# Fitting a nanobody to a lasso peptide chaperone

The target is a PqqD family chaperone from Actinomycetes, involved in lasso peptide biosynthesis. The site lies mostly on its beta strands, with neighboring loops and a little helix.

Target sequence: MMLALPREVVLTETESGAVLLNERDGRFWRLNGSGTVALRLLLEGRTPQEAAERLSGGERFRERALADVRGLVDALRAAGLVVVR

The binder is a 120-residue nanobody, numbered sequentially along the chain.

Starting sequence: EVQLLESGGGEVQPGGSLRLSCAASGFTIGDSDMSWYRQAPGKQREWVSVIFDSGITRYAESVKGRFTISRDNAKNTLYLQMSSLRAEDTAVYYCAKYTVRPNGGATLYWGQGTLVTVKP

Here is the predicted structure of the unmutated complex.
Amino acid sequence: MMLALPREVVLTETESGAVLLNERDGRFWRLNGSGTVALRLLLEGRTPQEAAERLSGGERFRERALADVRGLVDALRAAGLVVVR
Amino acid sequence: EVQLLESGGGEVQPGGSLRLSCAASGFTIGDSDMSWYRQAPGKQREWVSVIFDSGITRYAESVKGRFTISRDNAKNTLYLQMSSLRAEDTAVYYCAKYTVRPNGGATLYWGQGTLVTVKP
């Protein structure tokens, strides 16, 4: 999966995580710390599986973490804040 | 209850300056993400600027270098300093508070607005 930000979208670090801001309309999505880590890994070209592995403490939690990562990507795509290349 | 009260609008000549204020109550402005939006007659409401709870600011391209968003947390007040005003800046300006869920999109609560008229 190759994830990227649209031209008008910026990622801005905050105290508690990050914000994805669309600078054309002022809409944004706030991410907590784990969501921020997941997004950064995906933008670097890592797979959802790799991101989930980094976020989980073991195999038991990996499947939940993977579902959360995929859900985050789907939500951000629907909001127009990321694209898949 | 959340309340936002804008003030400082008025008539101004092209090239002039105004400072808008937004008195907030029912929440702590420094803990919130806040924006200014504007709506010109017959047009859709458009985003002008945001200040995040961290203090980081961003601006729409049409106002960069001319407008400055800021806040005074002791007075619980948001500001928009406008300079080099142009006729196309004529609009009702709205203060807005974002309501945000973790890992979620933001929704907006609006003030009543203050009118800025830049005379031709």

Each step makes replacements in the template, the best nanobody so far. All structures and outcomes come from computation, with designs compared by scoring their interfaces, and none is measured in an experiment.

## The CDR loops and the target's strands

What does changing proline 102 to aspartate in CDR3 do? The variant is about level by the score, so the template stays. Neither residue makes steady contact with the target, which may explain the indifference.

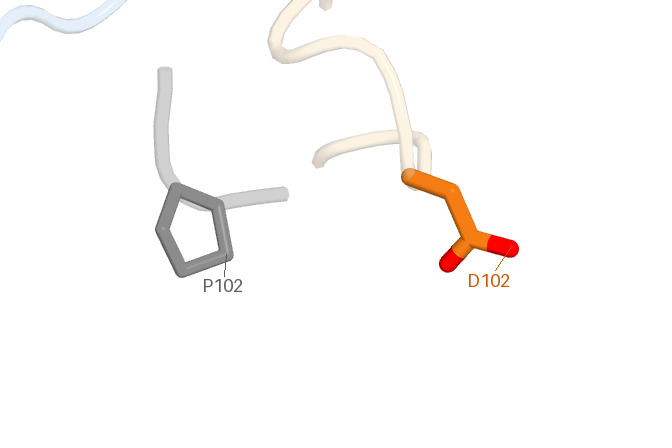
Proline 102 to aspartate, with the old binder laid onto the new pose; close-ups show old side chains in gray, new ones in orange and target residues in blue, though none is near enough here. In every panel, a dashed line is a polar contact in that particular model; the text goes by what most predictions agree on, which may be fewer bonds.

What about isoleucine 56 to leucine, tyrosine 98 to arginine, glycine 104 to aspartate and alanine 106 to threonine? Together they underperform in silico. Positions 56 and 98 keep their contacts, but 104 and 106 lose backbone hydrogen bonds to the target's Arg30 and Phe28, respectively. CDR3 seems to loosen from this strand.

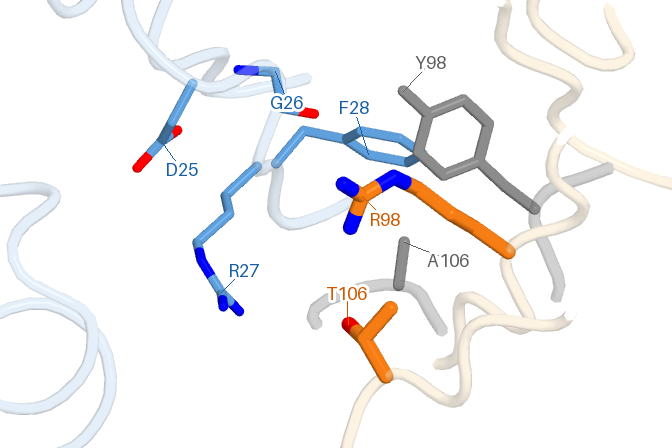
Tyrosine 98 to arginine and alanine 106 to threonine, beside target residues Asp25 through Phe28.

How do serine 54 to asparagine, arginine 58 to glycine and asparagine 103 to phenylalanine fare? They are predicted to impair binding. In CDR2, Arg58 rests against the target's Leu21 and forms a salt bridge with its Glu23, work that glycine has no side chain to do. The binder's Lys64 takes over the bridge, but Phe103 gives up the hydrogen bonds that asparagine makes. Either loss could contribute.

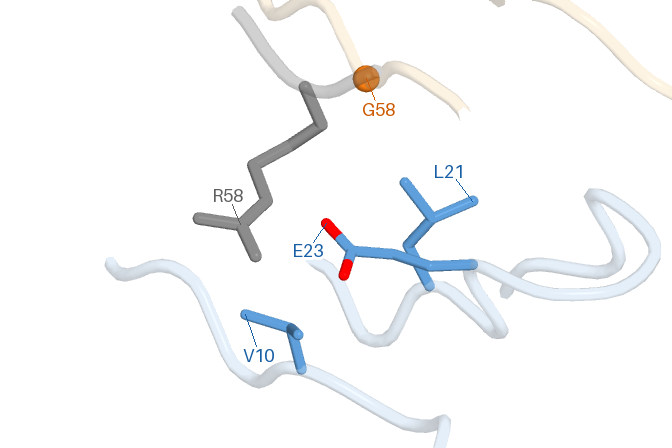
Arginine 58 to glycine, near the target's Val10, Leu21 and Glu23.

What happens with tyrosine 98 to leucine alone? The design is far less likely to bind, by the model, and cannot be placed reliably on the target. In CDR3, Tyr98 lies against the target's Phe28 and hydrogen-bonds to its Gly26 backbone. Leucine has neither ring nor hydroxyl, so hydrophobicity alone appears insufficient.

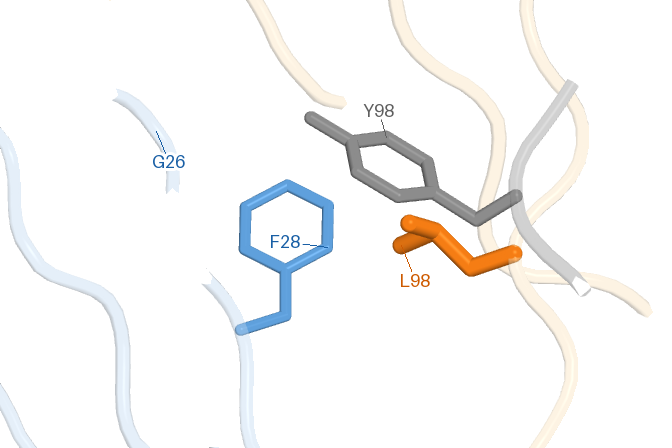
Tyrosine 98 to leucine, with the target's Gly26 and Phe28.

And alanine 106 to aspartate, further along CDR3? This is predicted to improve binding and becomes the template. Aspartate keeps alanine's backbone pairing with the target's Phe28 and adds a side-chain hydrogen bond to that backbone. It also engages the target's Arg27 through packing, a hydrogen bond and a salt bridge. A short acidic side chain probably suits this spot because it reaches both the strand and the positive charge.

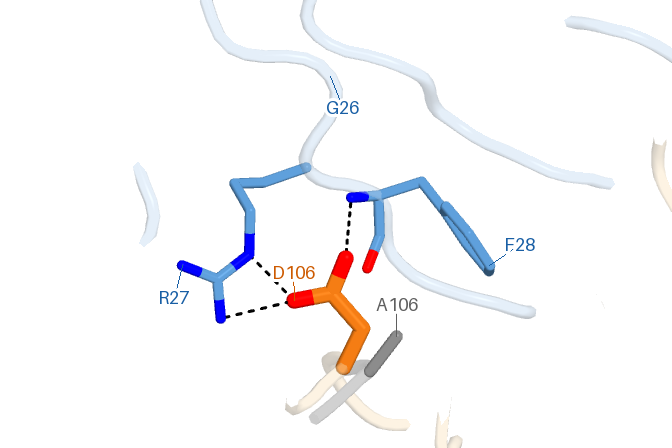
Alanine 106 to aspartate, alongside the target's Gly26, Arg27 and Phe28.

## Around the target's Arg27, Phe28 and Arg30

What follows from arginine 58 to tryptophan, asparagine 103 to tyrosine, aspartate 106 to threonine and leucine 108 to tyrosine? The result is far inferior by the score, and its placement is uncertain. The set removes the charges that pair with the target's Glu23 and Arg27 while adding bulky rings, and these effects cannot be separated.

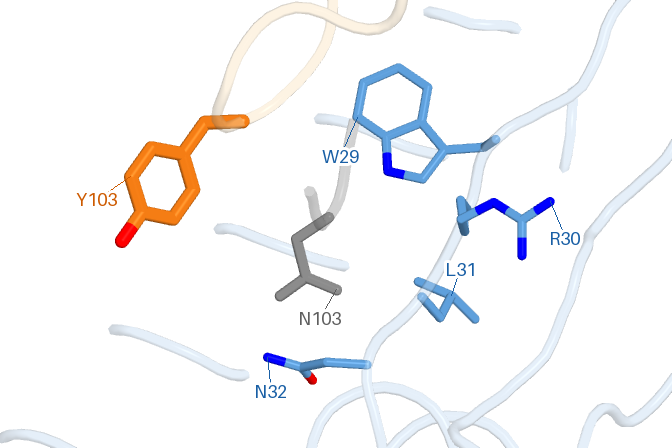
Asparagine 103 to tyrosine, laid onto the earlier design's pose beside target residues Trp29 through Asn32.

How about phenylalanine 52 to methionine, valine 100 to threonine and threonine 107 to histidine? This trio underperforms in silico. Met52 in CDR2 still touches the target's Val19 and Phe28, trading its Leu21 for Thr12. The more polar Thr100 loses valine's contact with Phe28, and the binder's Gly104 loses its backbone bond to the target's Arg30. A less secure CDR3 is a plausible cause.

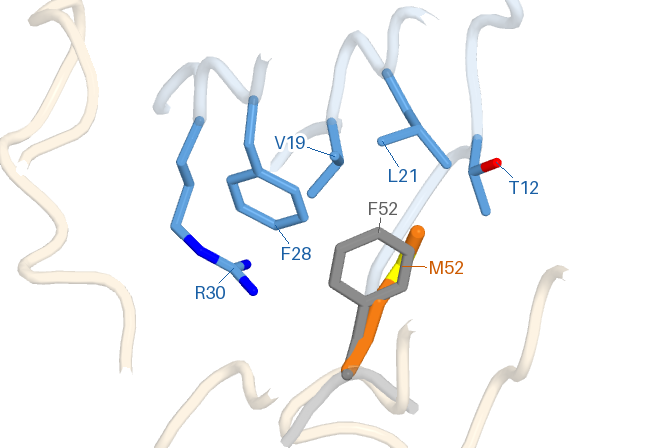
Phenylalanine 52 to methionine, among the target's Thr12, Val19, Leu21, Phe28 and Arg30.

What if the step combines aspartate 33 to threonine, asparagine 103 to isoleucine and glycine 105 to tyrosine? Binding is predicted to suffer greatly, and no dependable complex emerges. CDR1 gives up the acid that pairs with the target's Arg30, while the new bulk in CDR3 may hinder its close approach to the strand.

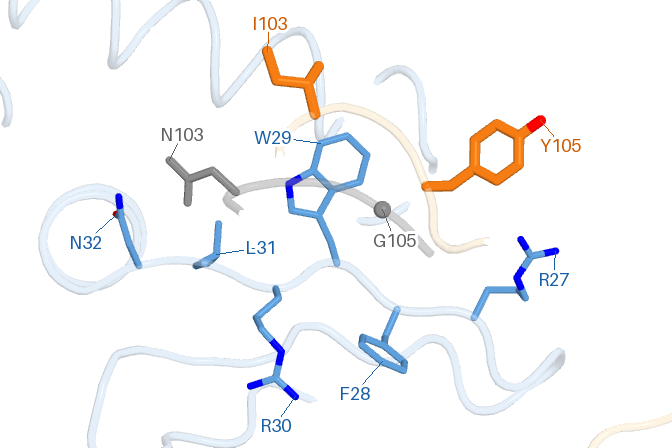
Asparagine 103 to isoleucine and glycine 105 to tyrosine, laid onto the earlier design's pose along target residues Arg27 through Asn32.

Where do tyrosine 98 to methionine, valine 100 to glutamate and aspartate 106 to tryptophan lead? The variant underperforms by a wide margin in silico. Met98 touches the target's Phe28 but lacks the bond to its Gly26, and Trp106 leans on the target's Arg27 without pairing with its charge. Glu100 only grazes the target's Arg30, a reminder that opposite charges do not guarantee a salt bridge.

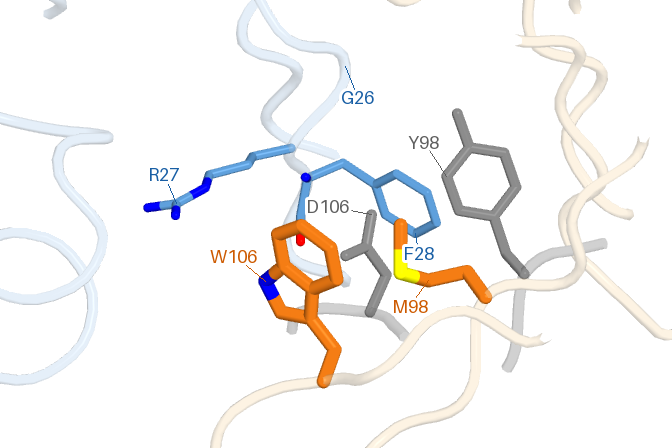
Aspartate 106 to tryptophan and tyrosine 98 to methionine, with the target's Gly26, Arg27 and Phe28.

## The CDR3 tip and the central face

What comes of arginine 101 to proline, proline 102 to aspartate and asparagine 103 to glutamine? The design is superior by the score, and all three enter the template. Gln103 loses asparagine's backbone pairing with the target's Arg30, but keeps a hydrogen bond to its Asn32 and settles against its Leu31 and Asn32. The longer reach may help, though positions 101 and 102, which only brush the target, could also reshape the loop.

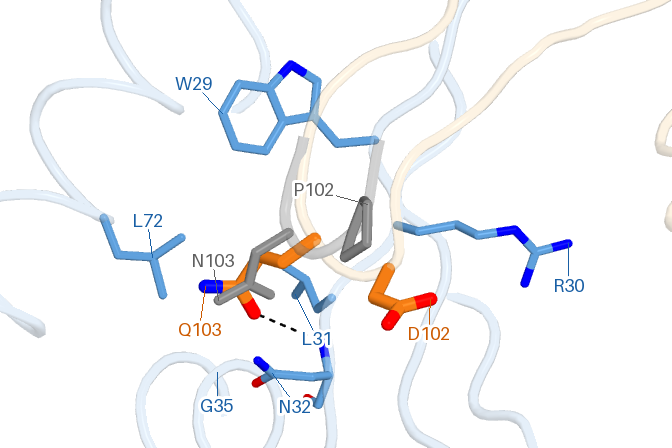
Asparagine 103 to glutamine and proline 102 to aspartate, near the target's Arg30, Leu31 and Asn32.

What does aspartate 33 to phenylalanine do on its own? It is predicted to impair binding severely. The ring meets the target's Thr14, Val19 and Phe28, but the target's Arg30 loses its salt bridges to binder positions 33 and 53. In this template, the extra packing apparently fails to compensate.

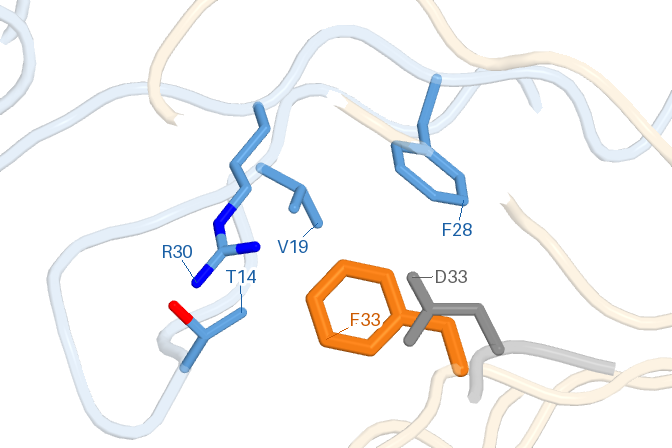
Aspartate 33 to phenylalanine, facing the target's Thr14, Val19, Phe28 and Arg30.

And valine 100 to phenylalanine by itself? It is far inferior by the score. Phe100 keeps valine's contacts with the target's Phe28 and Arg30 and adds its Trp29, while the framework's Tyr37 stops packing against the target's Asp25. These small shifts do not explain so large a drop.

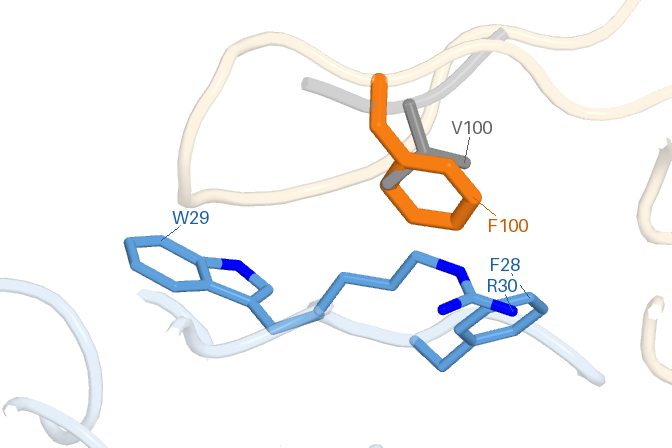
Valine 100 to phenylalanine, beside the target's Phe28, Trp29 and Arg30.

How does aspartate 33 to phenylalanine behave alongside arginine 58 to histidine and aspartate 106 to serine? The combination is much less likely to bind, by the model. His58 hydrogen-bonds to the target's Thr12 and Glu23, and Ser106 still holds its Phe28 backbone. However, the salt bridges to the target's Glu23, Arg27 and Arg30 all disappear, probably at a cost.

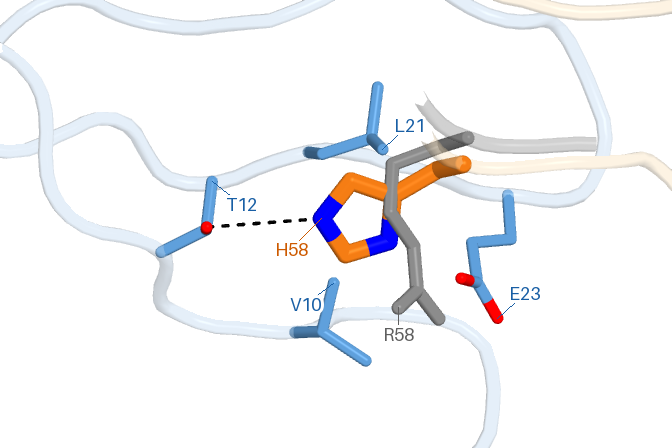
Arginine 58 to histidine, with the target's Val10, Thr12, Leu21 and Glu23.

What does reverting glutamine 103 to asparagine show? The reversion underperforms in silico. Backbone pairing with the target's Arg30 returns, but packing against its Leu31 and Asn32 goes. This isolates a contribution from glutamine, likely through the reach of its extra methylene group.

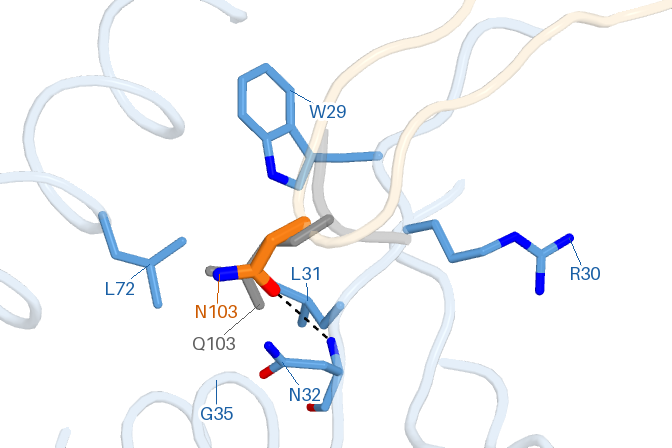
Glutamine 103 to asparagine, by the target's Arg30, Leu31 and Asn32.

What about phenylalanine 52 to glutamine, tyrosine 98 to leucine, glutamine 103 to leucine and glycine 104 to tryptophan? They are predicted to impair binding sharply, leaving no trustworthy arrangement to inspect. Leu98 is damaging alone in the starting design, so it is a suspect, but the other replacements also alter residues that touch the target.

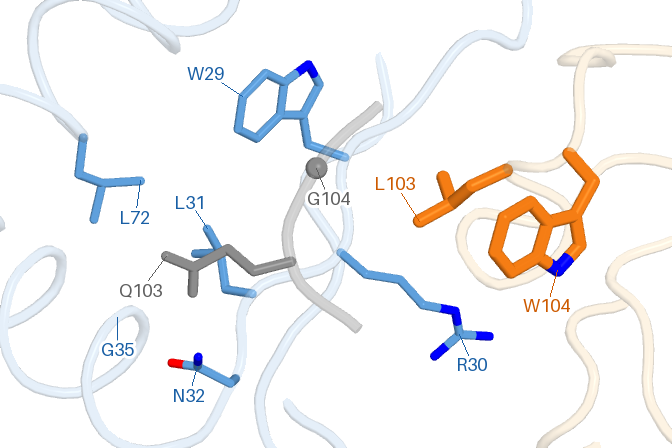
Glutamine 103 to leucine and glycine 104 to tryptophan, laid onto the earlier design's pose near target residues Trp29 through Asn32.

How do glycine 30 to serine, aspartate 33 to phenylalanine, phenylalanine 52 to methionine and valine 100 to phenylalanine fare together? They outperform the template in silico, and all four are kept. The binder's Ser30 makes no lasting contact, while its Phe33, Met52, Phe100 and now Val50 gather around the target's Phe28. The salt bridges to the target's Arg30 are gone, though Phe100 lies against that residue.

Phe33 and Phe100 each underperform badly alone, so their effect depends on context. Perhaps flexible methionine makes room for both rings, letting a hydrophobic cluster replace the charge pairs, but no variant isolates the cause.

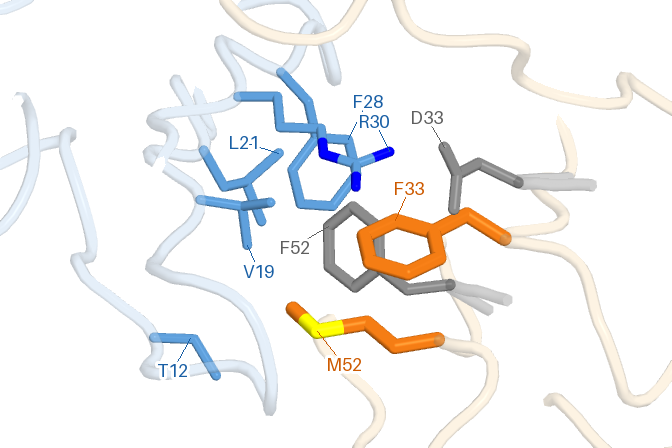
Phenylalanine 52 to methionine and aspartate 33 to phenylalanine, with the target's Thr12, Val19, Leu21, Phe28 and Arg30.

## The whole interface

This last design is the best overall, far superior to the start by the score, and its predicted interface is confident. It carries Ser30, Phe33, Met52, Phe100, Pro101, Asp102, Gln103 and Asp106.

Final sequence: EVQLLESGGGEVQPGGSLRLSCAASGFTISDSFMSWYRQAPGKQREWVSVIMDSGITRYAESVKGRFTISRDNAKNTLYLQMSSLRAEDTAVYYCAKYTFPDQGGDTLYWGQGTLVTVKP

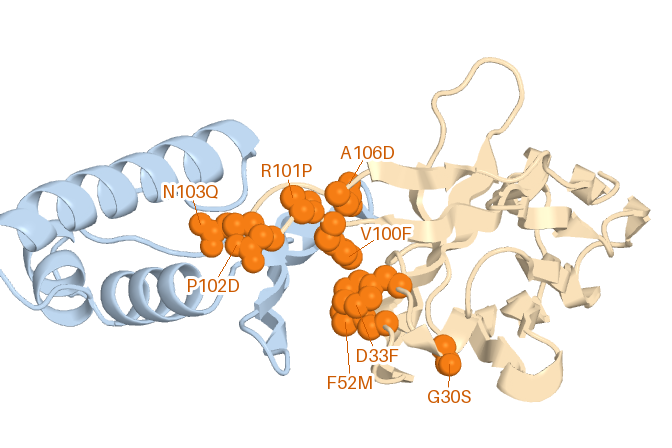
The final complex, with the target pale blue, the binder pale orange and side chains that differ from the start as orange spheres.

The predictions favor a binder that surrounds the target's Phe28 with hydrophobic side chains and runs CDR3 along the same strand. In that loop, they favor tyrosine at 98 for packing and hydrogen bonding, glutamine at 103 to reach the target's Leu31 and Asn32, and aspartate at 106 to pair with its Arg27. Gly104 supplies backbone pairing and Arg58 a salt bridge to the target's Glu23, though neither is tested alone. The unchanged framework residues Tyr37 and Trp47 cover the target's loop around Asp25.

The predictions disfavor leucine at 98, and sets of replacements that crowd positions 103 to 105 or remove the charges at 58 and 106. Phenylalanines at 33 and 100 are best avoided singly: they are favored here only together, in the company of the binder's Met52 and Ser30.